Engineer: A helical glutamate sits between arginines from both chains of our starting antibody Fv. The target is a DUF2188 domain-containing protein from Bradyrhizobium sediminis.

Target: MSIRRDTWYVAFRHPNGLPEAYARASRTFATELEAKQFAAERLVDGCDDVTAGTLNPHQPKRIIGSSQLPRWLGIDK

Starting Fv: VH: QVQLVQSGAEVKKPGSSVKVSCKAFGGTLGISPISWVRQAPGQGLEWMGRIFFFLGAANYAQKFQGRVTLIADKSTNTAYMELSSLRSEDTAVYYCAGHIIDRSGKVIQIWGQGTMVTVSS VL: DIQMTQSPSSLSASVGDRVTITCRASQGIDNELAWYQQKPEKAPKSLIYAASRLQSGVPSRFSGSGSGTDFTLTISSLQPEDFATYYCQQRYSGPLTFGGGTKVEIK

The predicted pose of the binder on its target:
């Protein structure tokens, strides 16, 4: 029996008029590629403050801030 | 002014393959995926899969896994959907859909005009 | 796979009526729900994304609500151009499944 381990997260802020506490959300993924796909979709939906990073036990440790997302997604030079 | 333009209608025999193109005009395909959706005559919409141009990743509905291949050609702003081992049940209009970033930077969600694929013996 | 149950499958209404269409997911999908309008012989048109966000150019008489499993599309005052089939789609987890559709017909 294998245990699925999510080692990536994407955090974001919903773009709608929900209360601030409800606007913040996150989701986790087993792979960097899944996280990239999810992050790309959030940017298209107009979500704010989209960030990503790694979770234990993933190595190397990475934190991708909002300003770094375009480079991480491969759309920035 | 932005649009997704699909290749023309096709008539195919059972067991053959079809490849439908979907080219973006009037803007650029950003980081968003191009989705493929089909609709059999008189039926609802059925999601087949999606492809992310810049990531080179595709996701498929299990029903189509092994028969459908999605391709992205960034150099020509064109996505392709290839469906193999065609059966009469595959007779449908095939749509592509996605987001285009226009000249002003506005994100526009748009569908192609559809491609009728008829599978008959 | 997440199943999307849309109701009613069809309805008859008059211009000016308030129309409500519902969509229920077989499991929680947060707010990852889109609504589409399709007229005969035409490609679908995107109306609403993220459950409640109107697409650019969509009239304000359209609104969406809900989260989790239960979602609603409302047309506050039906216009002649609104007679069409409406679909919901969950975008939470692949496959990104559609509801069965709701045909809105003139009474």
């Amino acid at each position: 029996m294998s245990i699925r381990r999510d080692t990536w997260y994407v955090a974001f802020r919903h773009p709608n008029g929900l209360p601030e506490a409800y606007a913040r959300a996150s989701r986790t993924f087993a792979t960097e590629l899944e996280a990239k796909q999810f992050a790309a979709e959030r940017l298209v939906d107009g979500c704010d403050d989209v960030t990503a990073g790694t979770l234990n036990p993933h190595q190397p440790k990475r934190i991708i801030g909002s300003s770094q997302l375009p480079r991480w997604l491969g759309i920035d030079k | 002014q932005v649009q997704l333009v699909q290749s023309g209608a096709e008539v195919k025999k059972p067991g053959s393959s079809v490849k439908v193109s979907c080219k973006a005009f009037g803007g650029t395909l950003g980081i968003s995926p191009i989705s493929w959706v089909r609709q059999a005559p008189g039926q609802g919409l059925e999601w087949m899969g999606r492809i992310f141009f810049f990531l080179g990743a595709a996701n498929y509905a299990q029903k189509f896994q092994g028969r459908v291949t999605l391709i992205a050609d960034k150099s020509t702003n064109t996505a392709y959907m290839e469906l193999s081992s065609l059966r009469s049940e595959d007779t449908a209009v095939y749509y592509c859909a996605g987001h285009i970033i226009d000249r002003s930077g506005k994100v526009i969600q748009i569908w192609g005009q559809g491609t009728m694929v008829t599978v008959s013996s | 796979d997440i199943q999307m149950t849309q109701s009613p499958s069809s309805l008859s209404a008059s211009v000016g009526d308030r129309v409500t269409i519902t969509c229920r997911a077989s499991q929680g999908i947060d707010n990852e729900l889109a609504w589409y309008q399709q007229k005969p012989e035409k490609a679908p048109k995107s109306l609403i994304y993220a459950a409640s966000r109107l697409q650019s150019g969509v009239p304000s008489r359209f609104s969406g609500s809900g989260s989790g499993t239960d979602f609603t599309l409302t047309i506050s005052s039906l216009q002649p151009e609104d007679f069409a089939t409406y679909y919901c789609q969950q975008r939470y987890s692949g496959p990104l499944t559609f509801g069965g559709g709701t045909k809105v017909e003139i009474k």

Analyst: That is E41, paired with H:R50 and L:R91. H: and L: mark the heavy and light chains, each numbered sequentially; target residues have no prefix. All structures and outcomes here are model predictions, and experiments might disagree.

Engineer: Would H:L55H with L:Y49S be preferred over the starting design?

Analyst: No, predicted binding is far worse. H:L55 in CDR-H2 rests on K36 and Q37, and framework L:Y49 on D45. The variant has no reliable pose; polar replacements may sacrifice that packing.

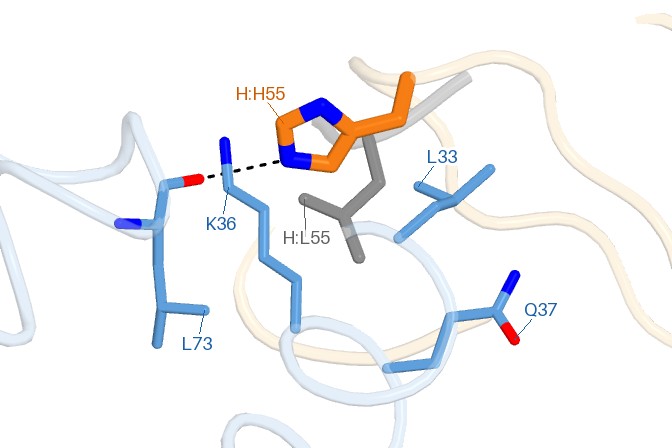
H:L55H near K36 and Q37, with the old side chain gray, the new orange and target residues blue. The close-ups each come from a single predicted structure, whose polar contacts are dashed; the description keeps to bonds found in a majority of the models.

Engineer: True or false: H:F54I with L:N31D changes binding very little.

Analyst: False; predicted binding improves, making this the running best. In CDR-H2, H:I54 keeps phenylalanine's contact with I75 and adds G74, so a branched chain may suit that loop. L:D31 in CDR-L1 preserves the hydrogen bond to H14, while H:I31 loses L43. Neither mutation is tested alone.

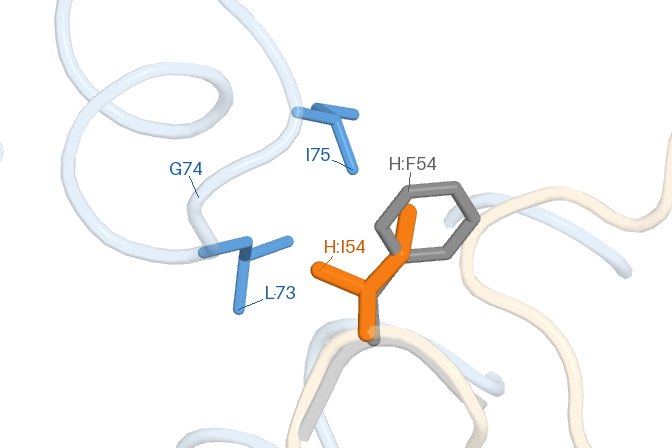
H:F54I beside G74 and I75.

Engineer: Do H:F52M and H:L55R make a weaker binder?

Analyst: Yes, weaker in the prediction. H:M52 spreads from Q37 to L33 and K36. H:R55 hydrogen-bonds to the W72 backbone, but gives up leucine's packing on K36, Q37 and L73 and brings positive charge near K36, probably a poor trade.

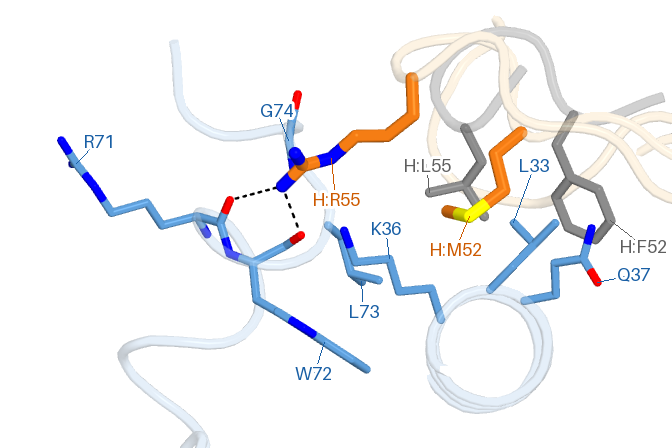
H:L55R and H:F52M near L33, K36, Q37 and W72.

Engineer: What are H:R50Q and L:E32D likely to do?

Analyst: Likely diminish binding greatly, with no dependable pose predicted. Neutral glutamine cannot replace the CDR-H2 salt bridge to E41, and the shorter aspartate in CDR-L1 may struggle to reach R42, glutamate's partner.

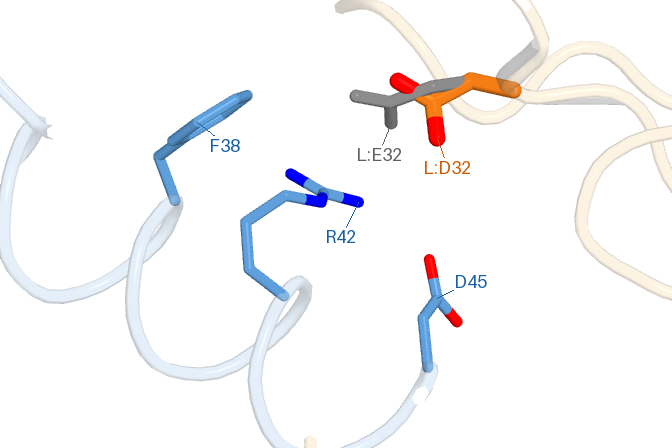
L:E32D near R42 and D45, with the variant laid onto the earlier pose.

Engineer: Sort H:L55W, H:N59H, L:R53I and L:Y92Q together: stronger, weaker or unchanged.

Analyst: Predicted weaker. Tryptophan adds L33 and A40, and L:I53 still meets P15. However, H:H59 loses asparagine's hydrogen bond to Q37, and L:Q92 keeps only the backbone bond to R27, without tyrosine's packing. Those losses may outweigh the wider coverage.

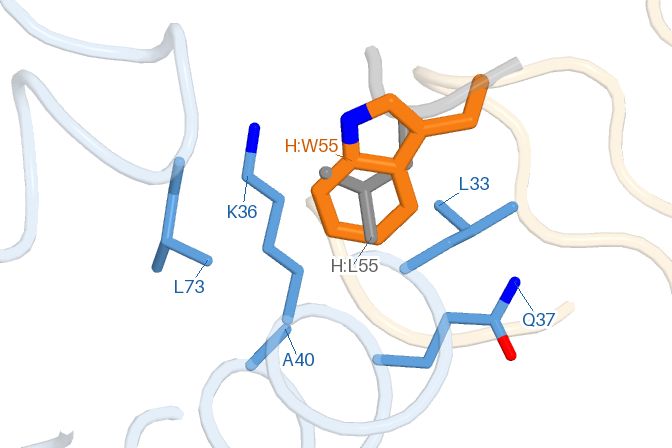
H:L55W among L33, K36, Q37, A40 and L73.

Engineer: Would H:I31F with H:A57P be preferred over the running best?

Analyst: No, the predictions favor the running best. In CDR-H1, H:F31 gains L43 and V44 but leaves L73. Proline only grazes L33 and Q37, where alanine nestles, and H:N59 loses its Q37 hydrogen bond. Bulk or backbone rigidity could be responsible.

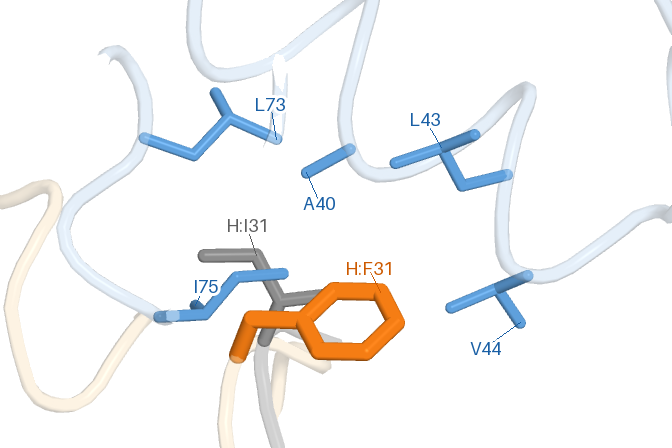
H:I31F among A40, L43, V44, L73 and I75.

Engineer: True or false: combining H:S32W, H:N59Y, L:Y49R and L:R91N changes little.

Analyst: False; predicted binding deteriorates sharply, leaving no trustworthy pose. Tryptophan may crowd V44, which the small serine touches, and asparagine removes a charged partner of E41. The original contacts with Q37 and D45 are also at risk.

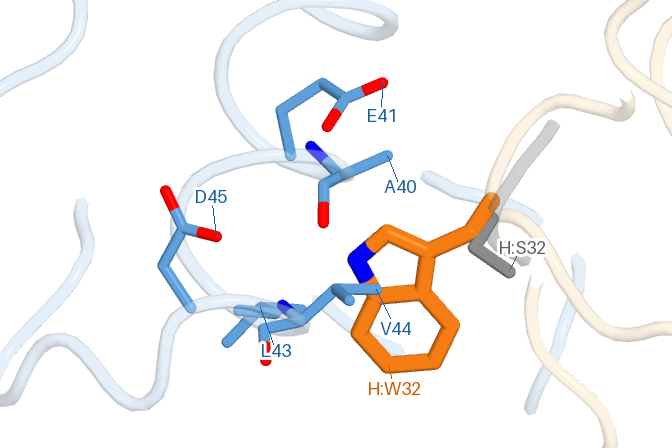
H:S32W near E41 and V44, with the variant laid onto the earlier pose.

Engineer: Do H:L55I, H:A57S, L:Y49L and L:Y92M weaken the binder?

Analyst: Yes, it is predicted far weaker and cannot be placed reliably. The tyrosine rings against D45 and R27 both go, while the side chains facing L33, K36 and Q37 change shape or polarity. The contacts cannot identify a culprit.

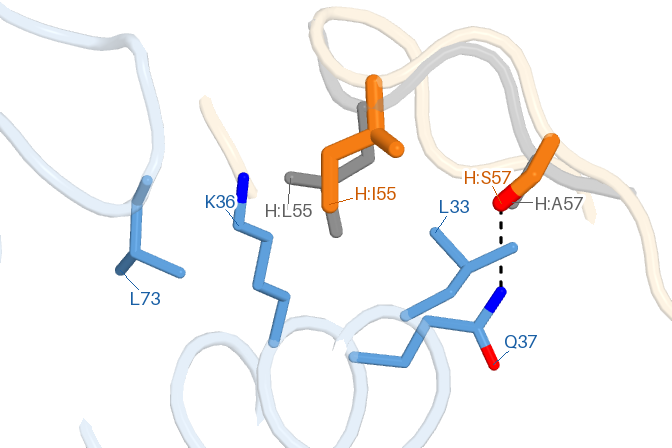
H:L55I and H:A57S near L33, K36, Q37 and L73.

Engineer: What should we expect from H:L55N, H:I108T, L:R53K and L:R91Y?

Analyst: Much poorer predicted binding, with the pose uncertain. Tyrosine cannot supply CDR-L3's salt bridge to E41, and asparagine probably covers L73 less well than leucine. L:K53 keeps the charge of the arginine touching P15; H:I108 has no lasting target contact to lose.

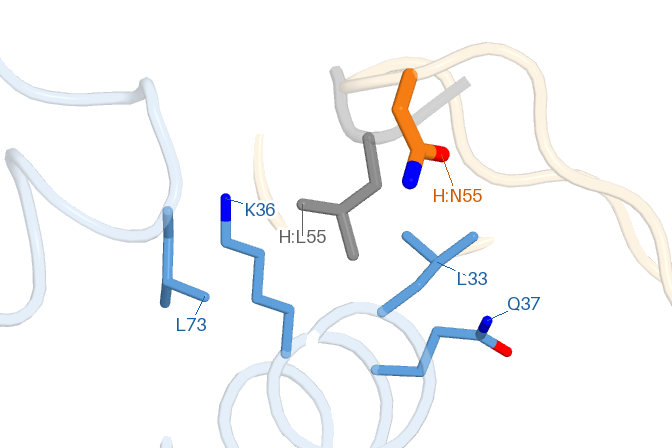
H:L55N near K36, Q37 and L73, with the variant laid onto the earlier pose.

Engineer: Stronger, weaker or unchanged: H:I54T with H:H99V?

Analyst: Far weaker by prediction, without a credible pose. Threonine puts a hydroxyl where isoleucine meets G74 and I75, and valine shortens the CDR-H3 side chain touching V44. Either might loosen the packing.

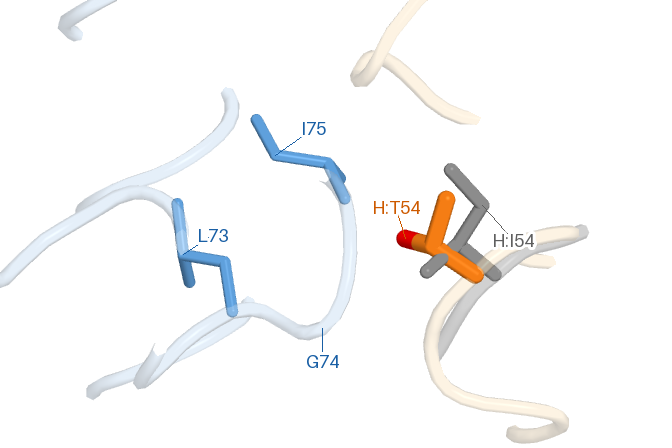
H:I54T beside G74 and I75.

Engineer: Would H:I31F with H:A57S beat the running best?

Analyst: No, it is predicted to bind worse. Serine keeps L33 and hydrogen-bonds to Q37. Phenylalanine reaches L43 and V44 but abandons A40 and L73, and H:L55 also loses L73. Both variants with this ring fall behind, suggesting an awkward fit.

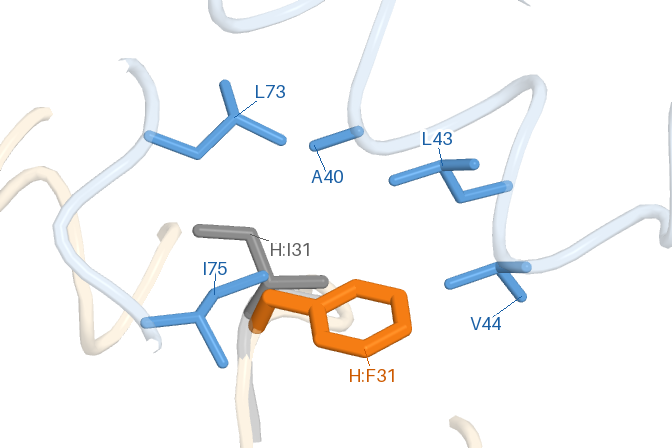
H:I31F near A40, L43, V44, L73 and I75.

Engineer: True or false: H:I31L, H:F53Q, H:A57S and H:I101R together make little difference.

Analyst: False; predicted binding improves, and all four carry forward. Leucine gives up L73 but holds A40 and I75 while adding L43 and V44, plausibly fitting this hydrophobic patch better than a ring. H:S57 again bonds to Q37. Positions H:53 and H:101 make no persistent contact before or after, so credit remains unassigned.

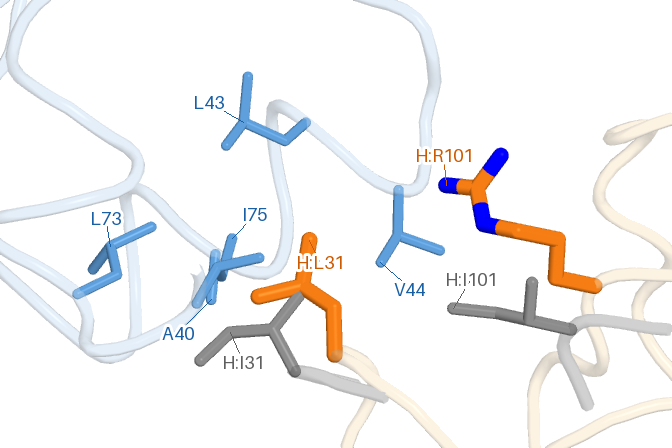
H:I31L and H:I101R, with A40, L43, V44 and I75.

Engineer: Is the binder weaker with H:R50K, H:F52W, L:E32R and L:Y49D?

Analyst: Yes, much weaker in the model. H:K50 still pairs with E41, and H:W52 retains Q37 and E41, but L:R91 loses its salt bridge. L:R32 swaps pairing with R27 for D45 and sits near R42, which probably repels it. L:D49 lacks tyrosine's contact with D45.

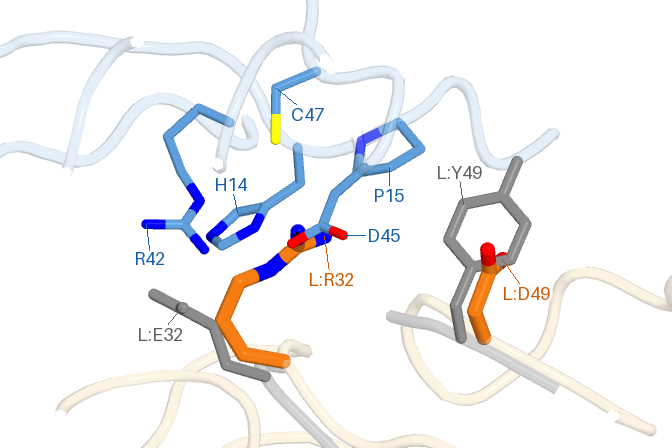
L:E32R and L:Y49D near R42 and D45, with the old binder laid onto the new pose.

Engineer: What are H:S32K and L:R53M likely to do?

Analyst: Diminish predicted binding greatly. Lysine still touches V44, but H:H99 loses V44 and H:I54 loses G74, perhaps through crowding. In CDR-L2, methionine merely brushes N16, whereas arginine lies against both P15 and N16.

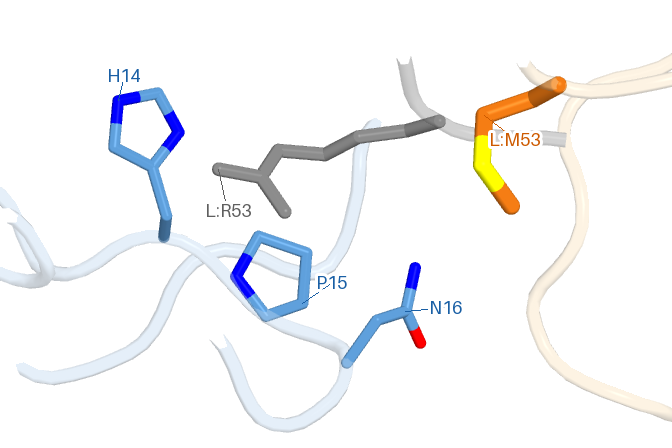
L:R53M near P15 and N16.

Engineer: Which bin for H:H99K: stronger, weaker or unchanged?

Analyst: Predicted stronger, and it becomes the running best. Lysine keeps histidine's contact with V44 and adds a salt bridge to D45. This step isolates the mutation; its long hydrocarbon stem and charged tip appear to suit these adjacent residues.

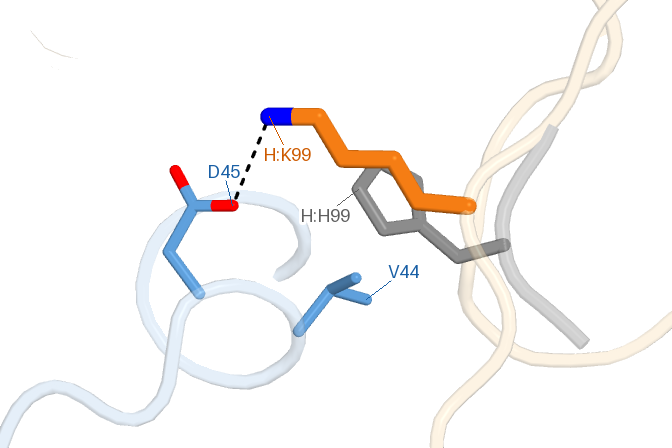
H:H99K beside V44 and D45.

Engineer: Would H:R101G, L:D30M, L:D31N and L:Y92W be preferred over the running best?

Analyst: No, predicted binding is worse. L:W92 keeps R27 and adds F38, L:N31 bonds to H14 and touches L18, and position L:30 stays peripheral. But glycine removes the hydrogen bonds H:R101 now makes to the L43 and V44 backbone, and L:E32 loses R27. Those polar losses may dominate.

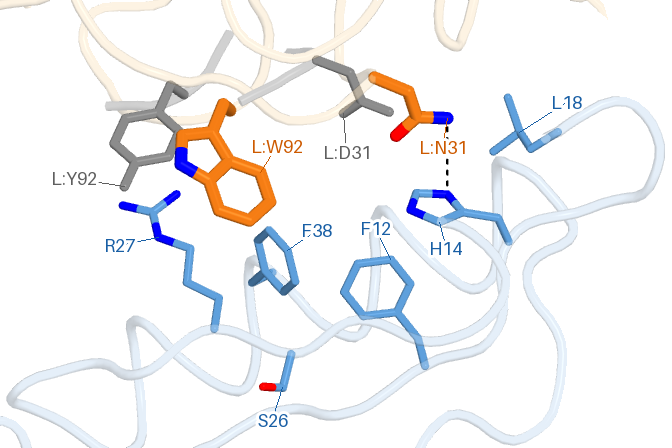
L:Y92W and L:D31N near H14, L18, R27 and F38.

Engineer: Which design comes out best overall?

Analyst: The one carrying H:I31L, H:F53Q, H:F54I, H:A57S, H:H99K, H:I101R and L:N31D. It is predicted to bind far better than the start, with moderate confidence in its interface.

Final Fv: VH: QVQLVQSGAEVKKPGSSVKVSCKAFGGTLGLSPISWVRQAPGQGLEWMGRIFQILGSANYAQKFQGRVTLIADKSTNTAYMELSSLRSEDTAVYYCAGKIRDRSGKVIQIWGQGTMVTVSS VL: DIQMTQSPSSLSASVGDRVTITCRASQGIDDELAWYQQKPEKAPKSLIYAASRLQSGVPSRFSGSGSGTDFTLTISSLQPEDFATYYCQQRYSGPLTFGGGTKVEIK

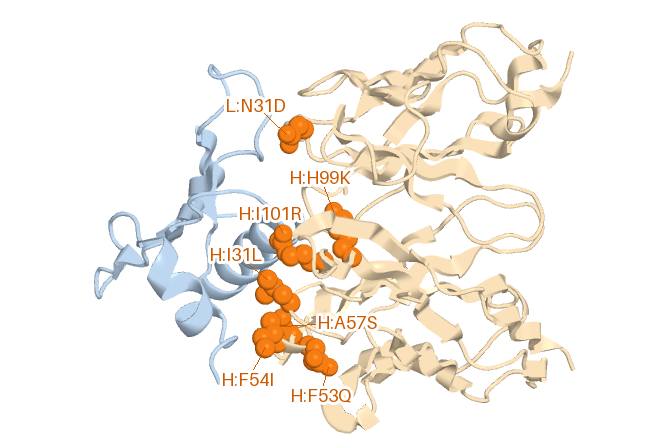
The final complex, with the target pale blue, the binder pale orange and side chains differing from the start as orange spheres.

Engineer: What does this target want from a binder?

Analyst: The predictions favor complementary charges: arginines at H:50 and L:91 for E41, lysine at H:99 for D45, and glutamate at L:32 for R27 and R42. They favor aliphatic packing from H:L31 on A40, L43, V44 and I75, H:I54 on G74 and I75, and H:L55 on K36, Q37 and L73. Rings at H:52, L:49 and L:92 cover Q37, D45 and R27, respectively. H:S57 bonds to Q37, H:R101 to the helix backbone, and L:R53 rests on P15.

They disfavor neutral replacements facing E41, positive charge beside K36 or R42, phenylalanine at H:31, bulk at H:32, and polar residues at H:54 or H:55. Apart from H:H99K, these preferences are inferred from mutations made together.